Engineer: The target is a bacteriocin of the Lactococcin_972 family from Actinomycetes, possibly a single domain of it: MKRSISTGLATIVMVMGAALTASALSYAGSKYGQYTYTSGSFISIRDNAGDRKFPAVNYKYDGGTKQDGLANKSGYGTTVTKYAPSKITAIQPCLSRSAPFPMGCGDWIY

The starting binder is a nanobody of 124 residues: EVQLVESGGGLVQPGGSLRLSCAASGFTFSSAYMSWVRQAPGKGLEWIGRINSGGSTKYNPSLKSLVTISRDNSKNTLYLQMNSLRAEDTATYYCAKGASLGDDSADPWEFFYWGQGTTVTVSS

The predicted pose of the binder on its target:
């Protein structure tokens, strides 16, 4: 790595960073009250919701053929984690609602 | 996509029996903890019970003598057998699960996936 890094060595760090993030997914936003990220089969969901709601996230694994989920019911500001049986390839953020059962979910993120 | 579809509801006389079914798809049913929940008209959600992946059941104590939950993993189907039905058992009956397959909650507000419900009316 050198100054005015327009050579191939300078892009190595950026390419490696991009390659590492190619297997990582994330969502951060107030609409579903969470910060969620993946790394391979690992998934982490931080509760940024208030008002007695809890966030959750659906995820796909096994090449997108299987689905499971992870809820954070531990309270605002806490983090819950899990390892899927294989690489996670999509996430869908969701938030509990105050009505009897509506879960509000966003789009799948691939 | 997780889908839960209840069937088998209808009109039944007091003292009668009814078996409800819940067809499940979009997840590994044999690994899932599954619950039944009901809601009488104008009332809140009432947890009936759950069956774990190994077939072990847990029931709401107030309903335990009236209900039996079972599953058939080869058909991806959850069942609720109800006996000795009374007018107060009139409700919409839902199958439900938590976000995780192994979620063992008994609090309906913590269930993430719900079917559309099937209505049971107990009337003479």
């Amino acid at each position: 790595m050198k100054r005015s890094i327009s050579t191939g060595l300078a892009t190595i760090v950026m390419v490696m960073g991009a390659a590492l993030t190619a297997s990582a997914l994330s969502y951060a936003g107030s609409k579903y009250g969470q910060y969620t990220y993946t790394s391979g089969s690992f998934i982490s969901i931080r509760d940024n919701a208030g008002d007695r709601k809890f966030p959750a996230v659906n995820y796909k694994y096994d090449g997108g053929t299987k689905q499971d989920g992870l809820a954070n019911k531990s309270g605002y500001g806490t983090t819950v984690t899990k390892y899927a049986p294989s690489k996670i390839t999509a996430i869908q953020p969701c938030l509990s609602r105050s009505a009897p059962f509506p879960m509000g979910c966003g789009d799948w993120i691939y | 996509e997780v889908q839960l579809v209840e069937s088998g509801g209808g009109l039944v006389q007091p003292g009668g029996s009814l078996r409800l079914s819940c067809a499940a798809s979009g997840f590994t049913f044999s690994s899932a903890y599954m619950s039944w929940v009901r809601q009488a008209p104008g009332k809140g959600l009432e947890w009936i019970g759950r069956i774990n992946s190994g077939g072990s059941t847990k029931y709401n104590p107030s309903l335990k003598s009236l209900v039996t939950i079972s599953r058939d993993n080869s058909k991806n189907t959850l069942y609720l057998q109800m006996n000795s039905l009374r007018a107060e058992d009139t409700a919409t009956y839902y199958c439900a699960k938590g976000a995780s397959l192994g979620d063992d909650s008994a609090d309906p507000w913590e269930f993430f996936y719900w079917g559309q419900g099937t209505t049971v009316t107990v009337s003479s």

Where do the two meet?

Analyst: The site combines target strand residues, including Ala56, Asn58 and Gln67 to Ala71, with loops carrying Phe54, Lys73 and Ala99 to Met103. The nanobody engages it mainly through CDR3, where all the mutations lie. Numbering is sequential along each chain and follows no antibody scheme. Every structure and binding outcome here is a computer prediction, not a measurement.

Engineer: Take the starting design as the reference. Does Ser100→Leu retain, exceed or fall short of its binding?

Analyst: It is predicted to fall short. The binder's Ser100 hydrogen-bonds to the target's Lys82 and Gly69 backbone. Leucine has no hydroxyl to do that, which may explain the loss, but the variant cannot be placed reliably on the target. Serine stays.

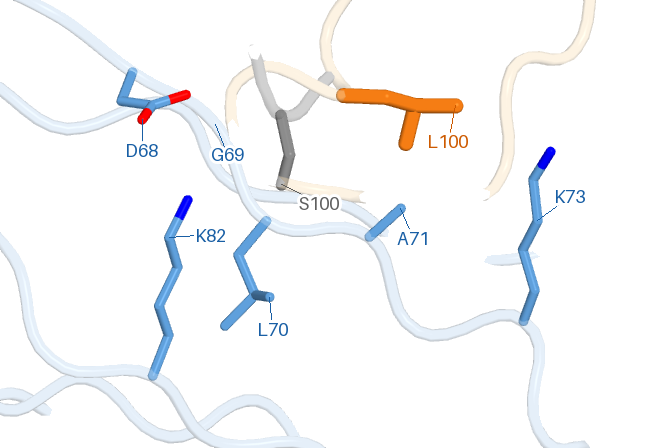
Ser100→Leu, with the old side chain in gray, the new one in orange and target residues, including Asp68, Gly69 and Lys82, in blue. The close-ups each come from a single predicted structure, whose polar contacts are dashed; the text counts only contacts that most of the models share.

Engineer: How does Asp103→Gln alter the way the binder recognises the target?

Analyst: Predicted recognition worsens. Asp103 forms a salt bridge with the target's Lys73, and glutamine, though polar, lacks the negative charge. That is the likely cause, although the variant's own contacts are uncertain. The reference stands.

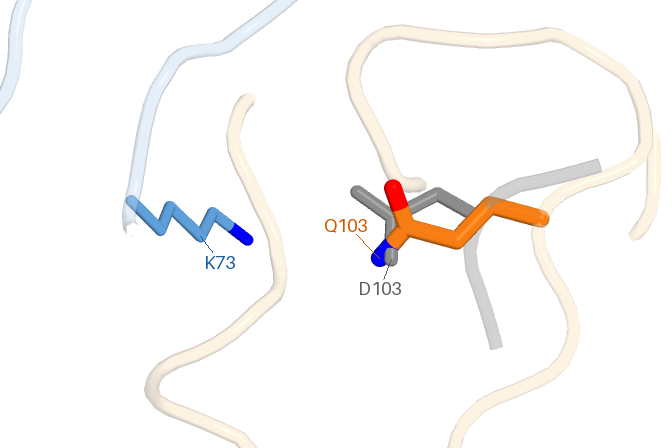
Asp103→Gln beside the target's Lys73.

Engineer: Is the Glu110→Val variant a weaker or stronger partner?

Analyst: Weaker, the prediction suggests. Glu110 lies against the target's Lys73 and pairs with its charge. Valine is neutral and probably too short to make up for that through packing. No dependable binding arrangement emerges for it, and it is not kept.

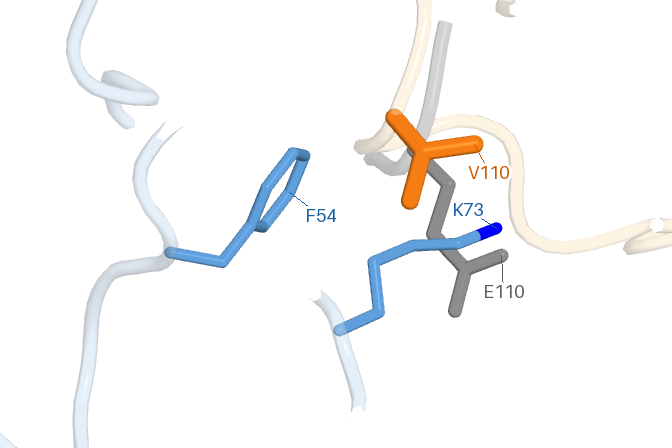
Glu110→Val with the target's Phe54 and Lys73.

Engineer: Is Tyr113→Asn expected to enhance or reduce affinity?

Analyst: It is expected to reduce it. Tyr113 hydrogen-bonds to the target's Asn58 and Gln67. Asparagine can also form hydrogen bonds, but plausibly cannot reach that far. How this variant would sit is unresolved, and tyrosine stays.

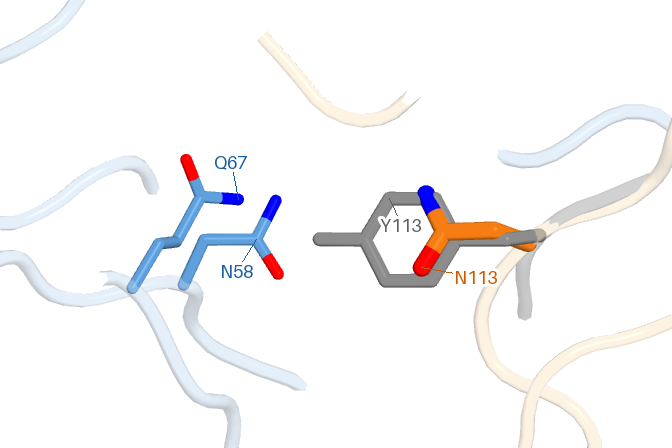
Tyr113→Asn, laid onto the reference's pose, with the target's Asn58 and Gln67.

Engineer: Tighter or looser binding after Ala99→Phe?

Analyst: Looser, as modelled. The binder's Ala99 rests against the target's Gly69 and Ala71, and its backbone hydrogen-bonds to that of Gly69. Such a close approach may leave little room for a ring, though there is no trustworthy pose to confirm it. The reference is unchanged.

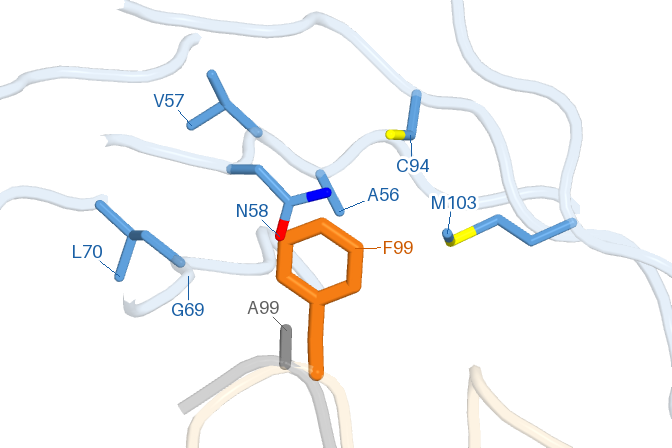
Ala99→Phe among target residues including Ala56, Asn58, Gly69 and Met103.

Engineer: Does Phe112→Gly retain, exceed or fall short of the reference's binding?

Analyst: It far exceeds it in the prediction. Phe112 presses against the target's Ala56, Cys94 and Met103. Glycine gives up that packing, and its backbone instead hydrogen-bonds to the backbone of Met103. The ring probably holds the two main chains apart, so a hydrophobic contact that looks useful can cost more than it contributes. This variant becomes the reference.

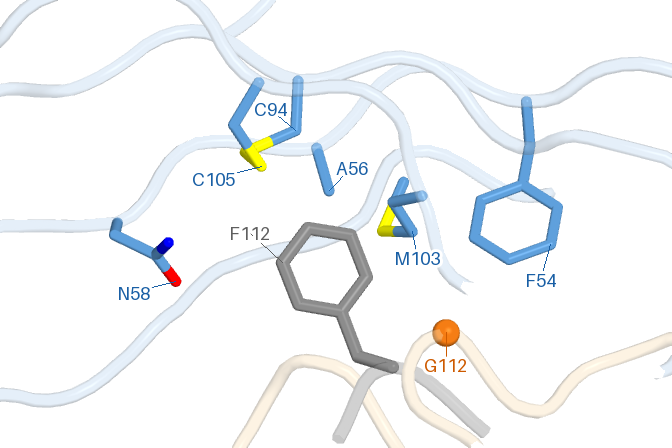
Phe112→Gly with target residues including Ala56, Cys94 and Met103.

Engineer: What does Trp109→Arg do to recognition?

Analyst: Recognition is predicted to improve. Trp109 leans on the target's Ala99, whereas arginine only grazes that residue and the target's Phe54. These contacts do not explain the gain. Arg109 is carried forward alongside Gly112.

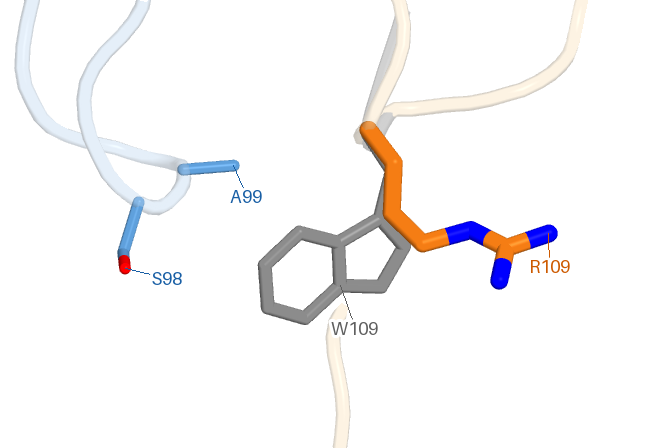
Trp109→Arg near the target's Ser98 and Ala99.

Engineer: Does Glu110→Phe make a weaker or stronger partner?

Analyst: Stronger, it appears from the modelling. The salt bridge to the target's Lys73 goes, but phenylalanine still lies against that lysine and also meets the target's Phe54. A ring can pack against both another ring and a lysine's hydrocarbon stem, which seems to outweigh the lost charge pair. Phe110 joins the reference.

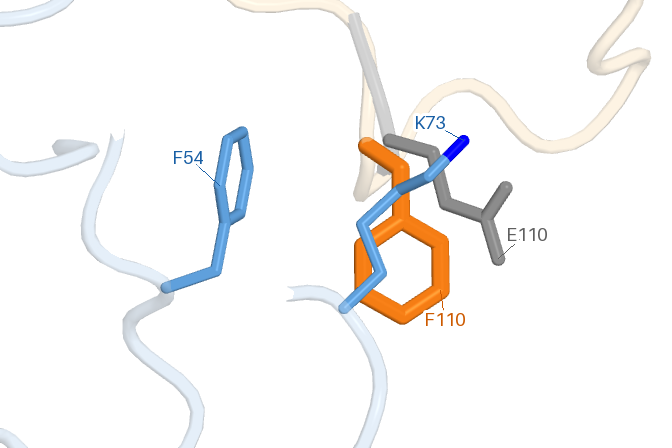
Glu110→Phe with the target's Phe54 and Lys73.

Engineer: Should Phe110→Ile be affinity-enhancing or affinity-reducing?

Analyst: It is expected to be reducing. Isoleucine keeps the contact with the target's Lys73 but loses the one with Phe54. Together with the earlier valine result, this suggests that hydrophobicity alone is insufficient, and that the reach or flat face of the ring matters. Phenylalanine stays.

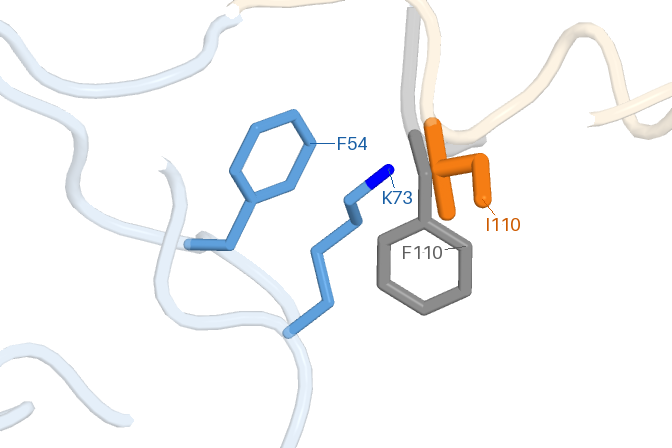
Phe110→Ile beside the target's Phe54 and Lys73.

Engineer: Tighter or looser after Arg109→Ile?

Analyst: Neither, really, by the prediction. Both side chains only brush the target's Phe54 and Ala99. Since a charged residue and an aliphatic one do about equally well, the earlier gain may owe more to removing tryptophan than to adding a charge. The reference keeps arginine.

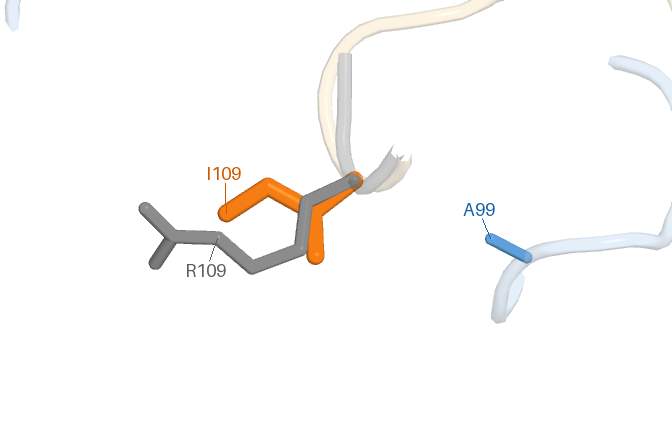
Arg109→Ile near the target's Ala99.

Engineer: Does Ser100→Lys match the reference's binding, exceed it or fall short?

Analyst: Its computed binding falls short. In this reference, Ser100 makes only glancing contact with the target's Asp68, Gly69 and Lys82, and lysine does the same, so the contacts offer no clear cause. With leucine also unfavorable, the position may prefer a small side chain. Serine remains.

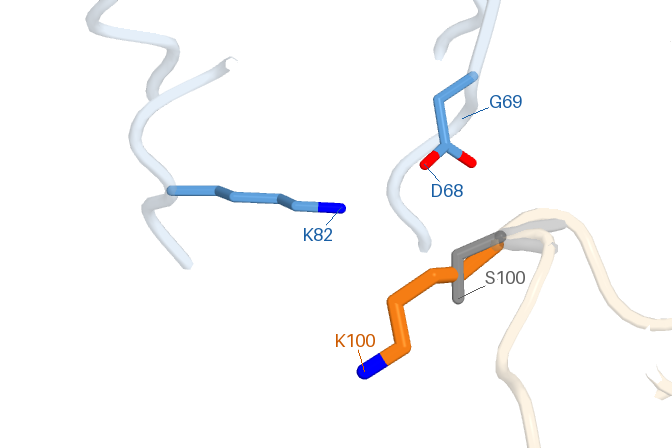
Ser100→Lys with the target's Asp68, Gly69 and Lys82.

Engineer: How does Tyr113→Asn alter recognition when made in the current reference?

Analyst: Predicted recognition worsens sharply. Here Tyr113 hydrogen-bonds to the target's Asn58 and rests against Met103, while asparagine holds no lasting contact with the target. Tyrosine seems to do two jobs, supplying a ring for packing and a polar group at the right distance. It is retained.

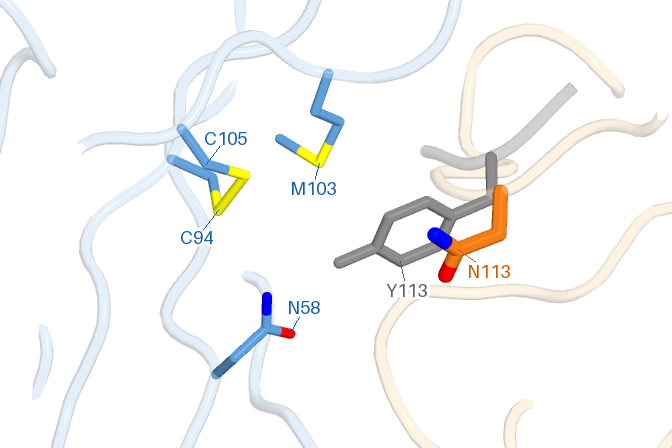
Tyr113→Asn with the target's Asn58, Cys94, Met103 and Cys105.

Engineer: Is the Phe111→Tyr variant a weaker or stronger partner?

Analyst: Apparently neither, as modelled. Either ring scarcely reaches the target's Phe54, and the added hydroxyl finds no partner on the target. Although both its neighbors in the binder engage the site, this residue seems peripheral. The reference keeps Phe111.

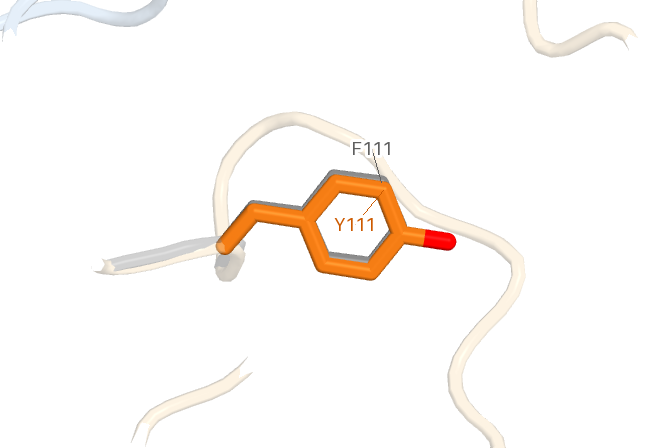
Phe111→Tyr, with no target residue close enough to be drawn.

Engineer: Is Gly112→Ala expected to raise or lower affinity?

Analyst: It is expected to do neither. Alanine preserves the backbone hydrogen bond to the target's Met103 and adds packing against that residue, while the binder's Tyr113 loses its own contact with Met103. The two changes may cancel. Small size, more than anything unique to glycine, seems to be what counts here. Glycine stays.

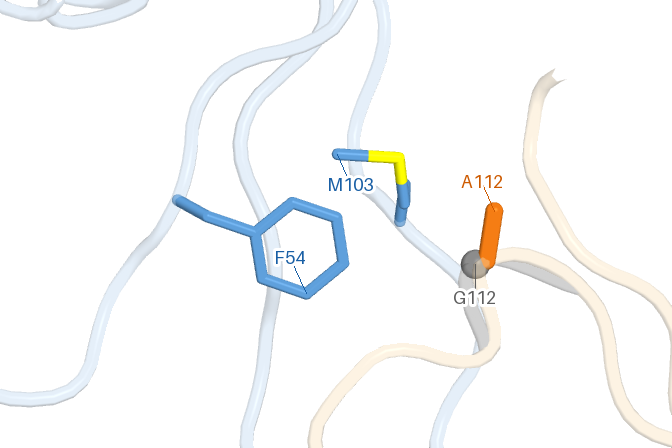
Gly112→Ala with the target's Phe54 and Met103.

Engineer: Tighter or looser with Ala99→Phe in the current reference?

Analyst: Much looser, according to the prediction. The binder's Ala99 sits against the target's Ala71, whereas phenylalanine contacts the target's Ala56, Val57, Asn58, Gly69, Cys94 and Met103. Elsewhere, the binder's framework Leu45 loses its packing against the target's Pro100, and the binder's Tyr113 comes off Met103. The ring probably acts as a wedge, gaining neighbors while displacing other parts of the interface. Alanine is kept.

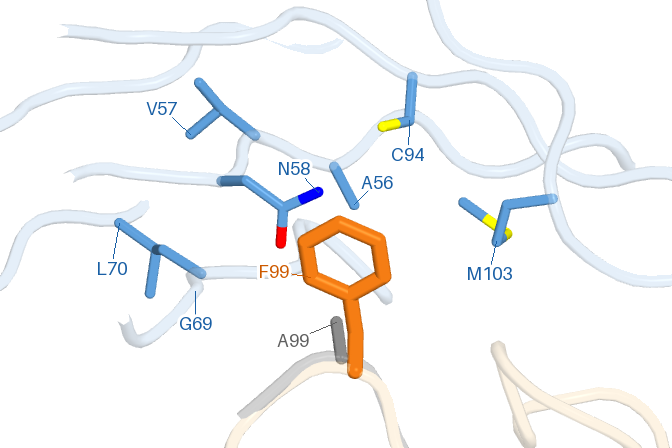
Ala99→Phe with target residues including Ala56, Val57, Asn58, Cys94 and Met103.

Engineer: Does Asp103→Tyr retain, exceed or fall short of the reference's binding?

Analyst: It is predicted to fall far short. Tyrosine lies against the target's Lys73 but cannot replace aspartate's salt bridge, and the binder's Ala99 also loses contact with the target's Ala71. Since glutamine fares poorly too, the negative charge probably matters, perhaps especially now that position 110 no longer offers one to the same lysine. Aspartate stays.

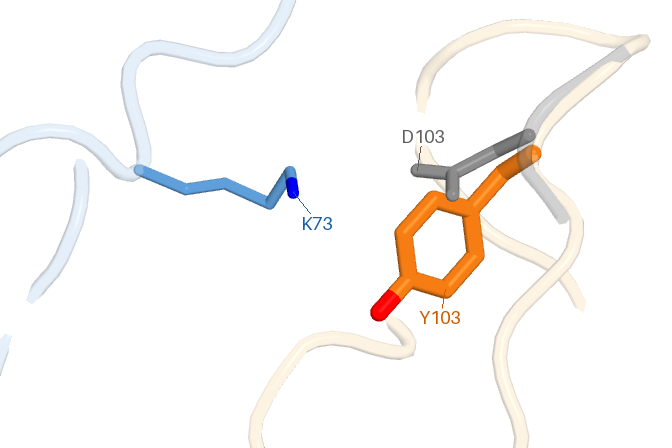
Asp103→Tyr beside the target's Lys73.

Engineer: Which design ranks highest overall?

Analyst: Phe112→Gly + Trp109→Arg + Glu110→Phe, which is predicted to bind far better than the start and has a confidently modelled interface. Its sequence is: EVQLVESGGGLVQPGGSLRLSCAASGFTFSSAYMSWVRQAPGKGLEWIGRINSGGSTKYNPSLKSLVTISRDNSKNTLYLQMNSLRAEDTATYYCAKGASLGDDSADPRFFGYWGQGTTVTVSS

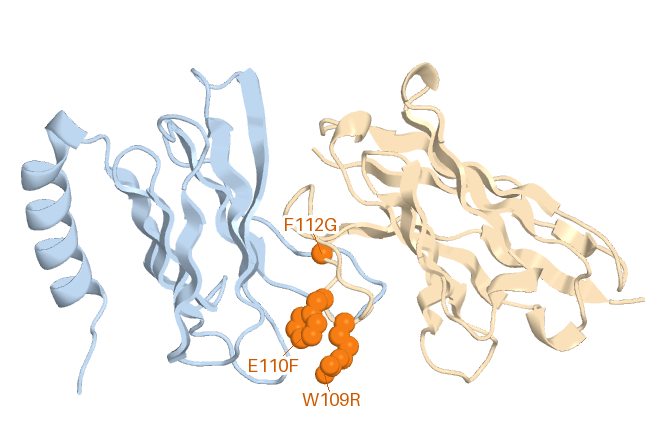
The whole final complex, with the target in pale blue, the binder in pale orange and the side chains that differ from the start as orange spheres.

Engineer: What does this target want from a binder?

Analyst: The predictions favor a CDR3 with a negative charge at 103 for the target's Lys73, an aromatic ring at 110 for its Phe54 and Lys73, and tyrosine at 113 for its Asn58 and Met103. They favor small residues where the chains come close: alanine at binder position 99 against the target's Ala71, and glycine or alanine at 112 for the backbone hydrogen bond to Met103.

The binder's Leu101 also holds the target's Asp68 through packing and a hydrogen bond from its own backbone, while framework residues Leu45, Tyr94 and Trp114 rest against the target loop from Ala99 to Pro102. No trial tests those positions.

Binder position 109 accepts arginine or isoleucine, with tryptophan less favored, and 111 takes phenylalanine or tyrosine. The predictions argue against bulky rings at 99 or 112, larger replacements for Ser100, neutral residues at 103, branched aliphatic side chains at 110 and a short side chain at 113.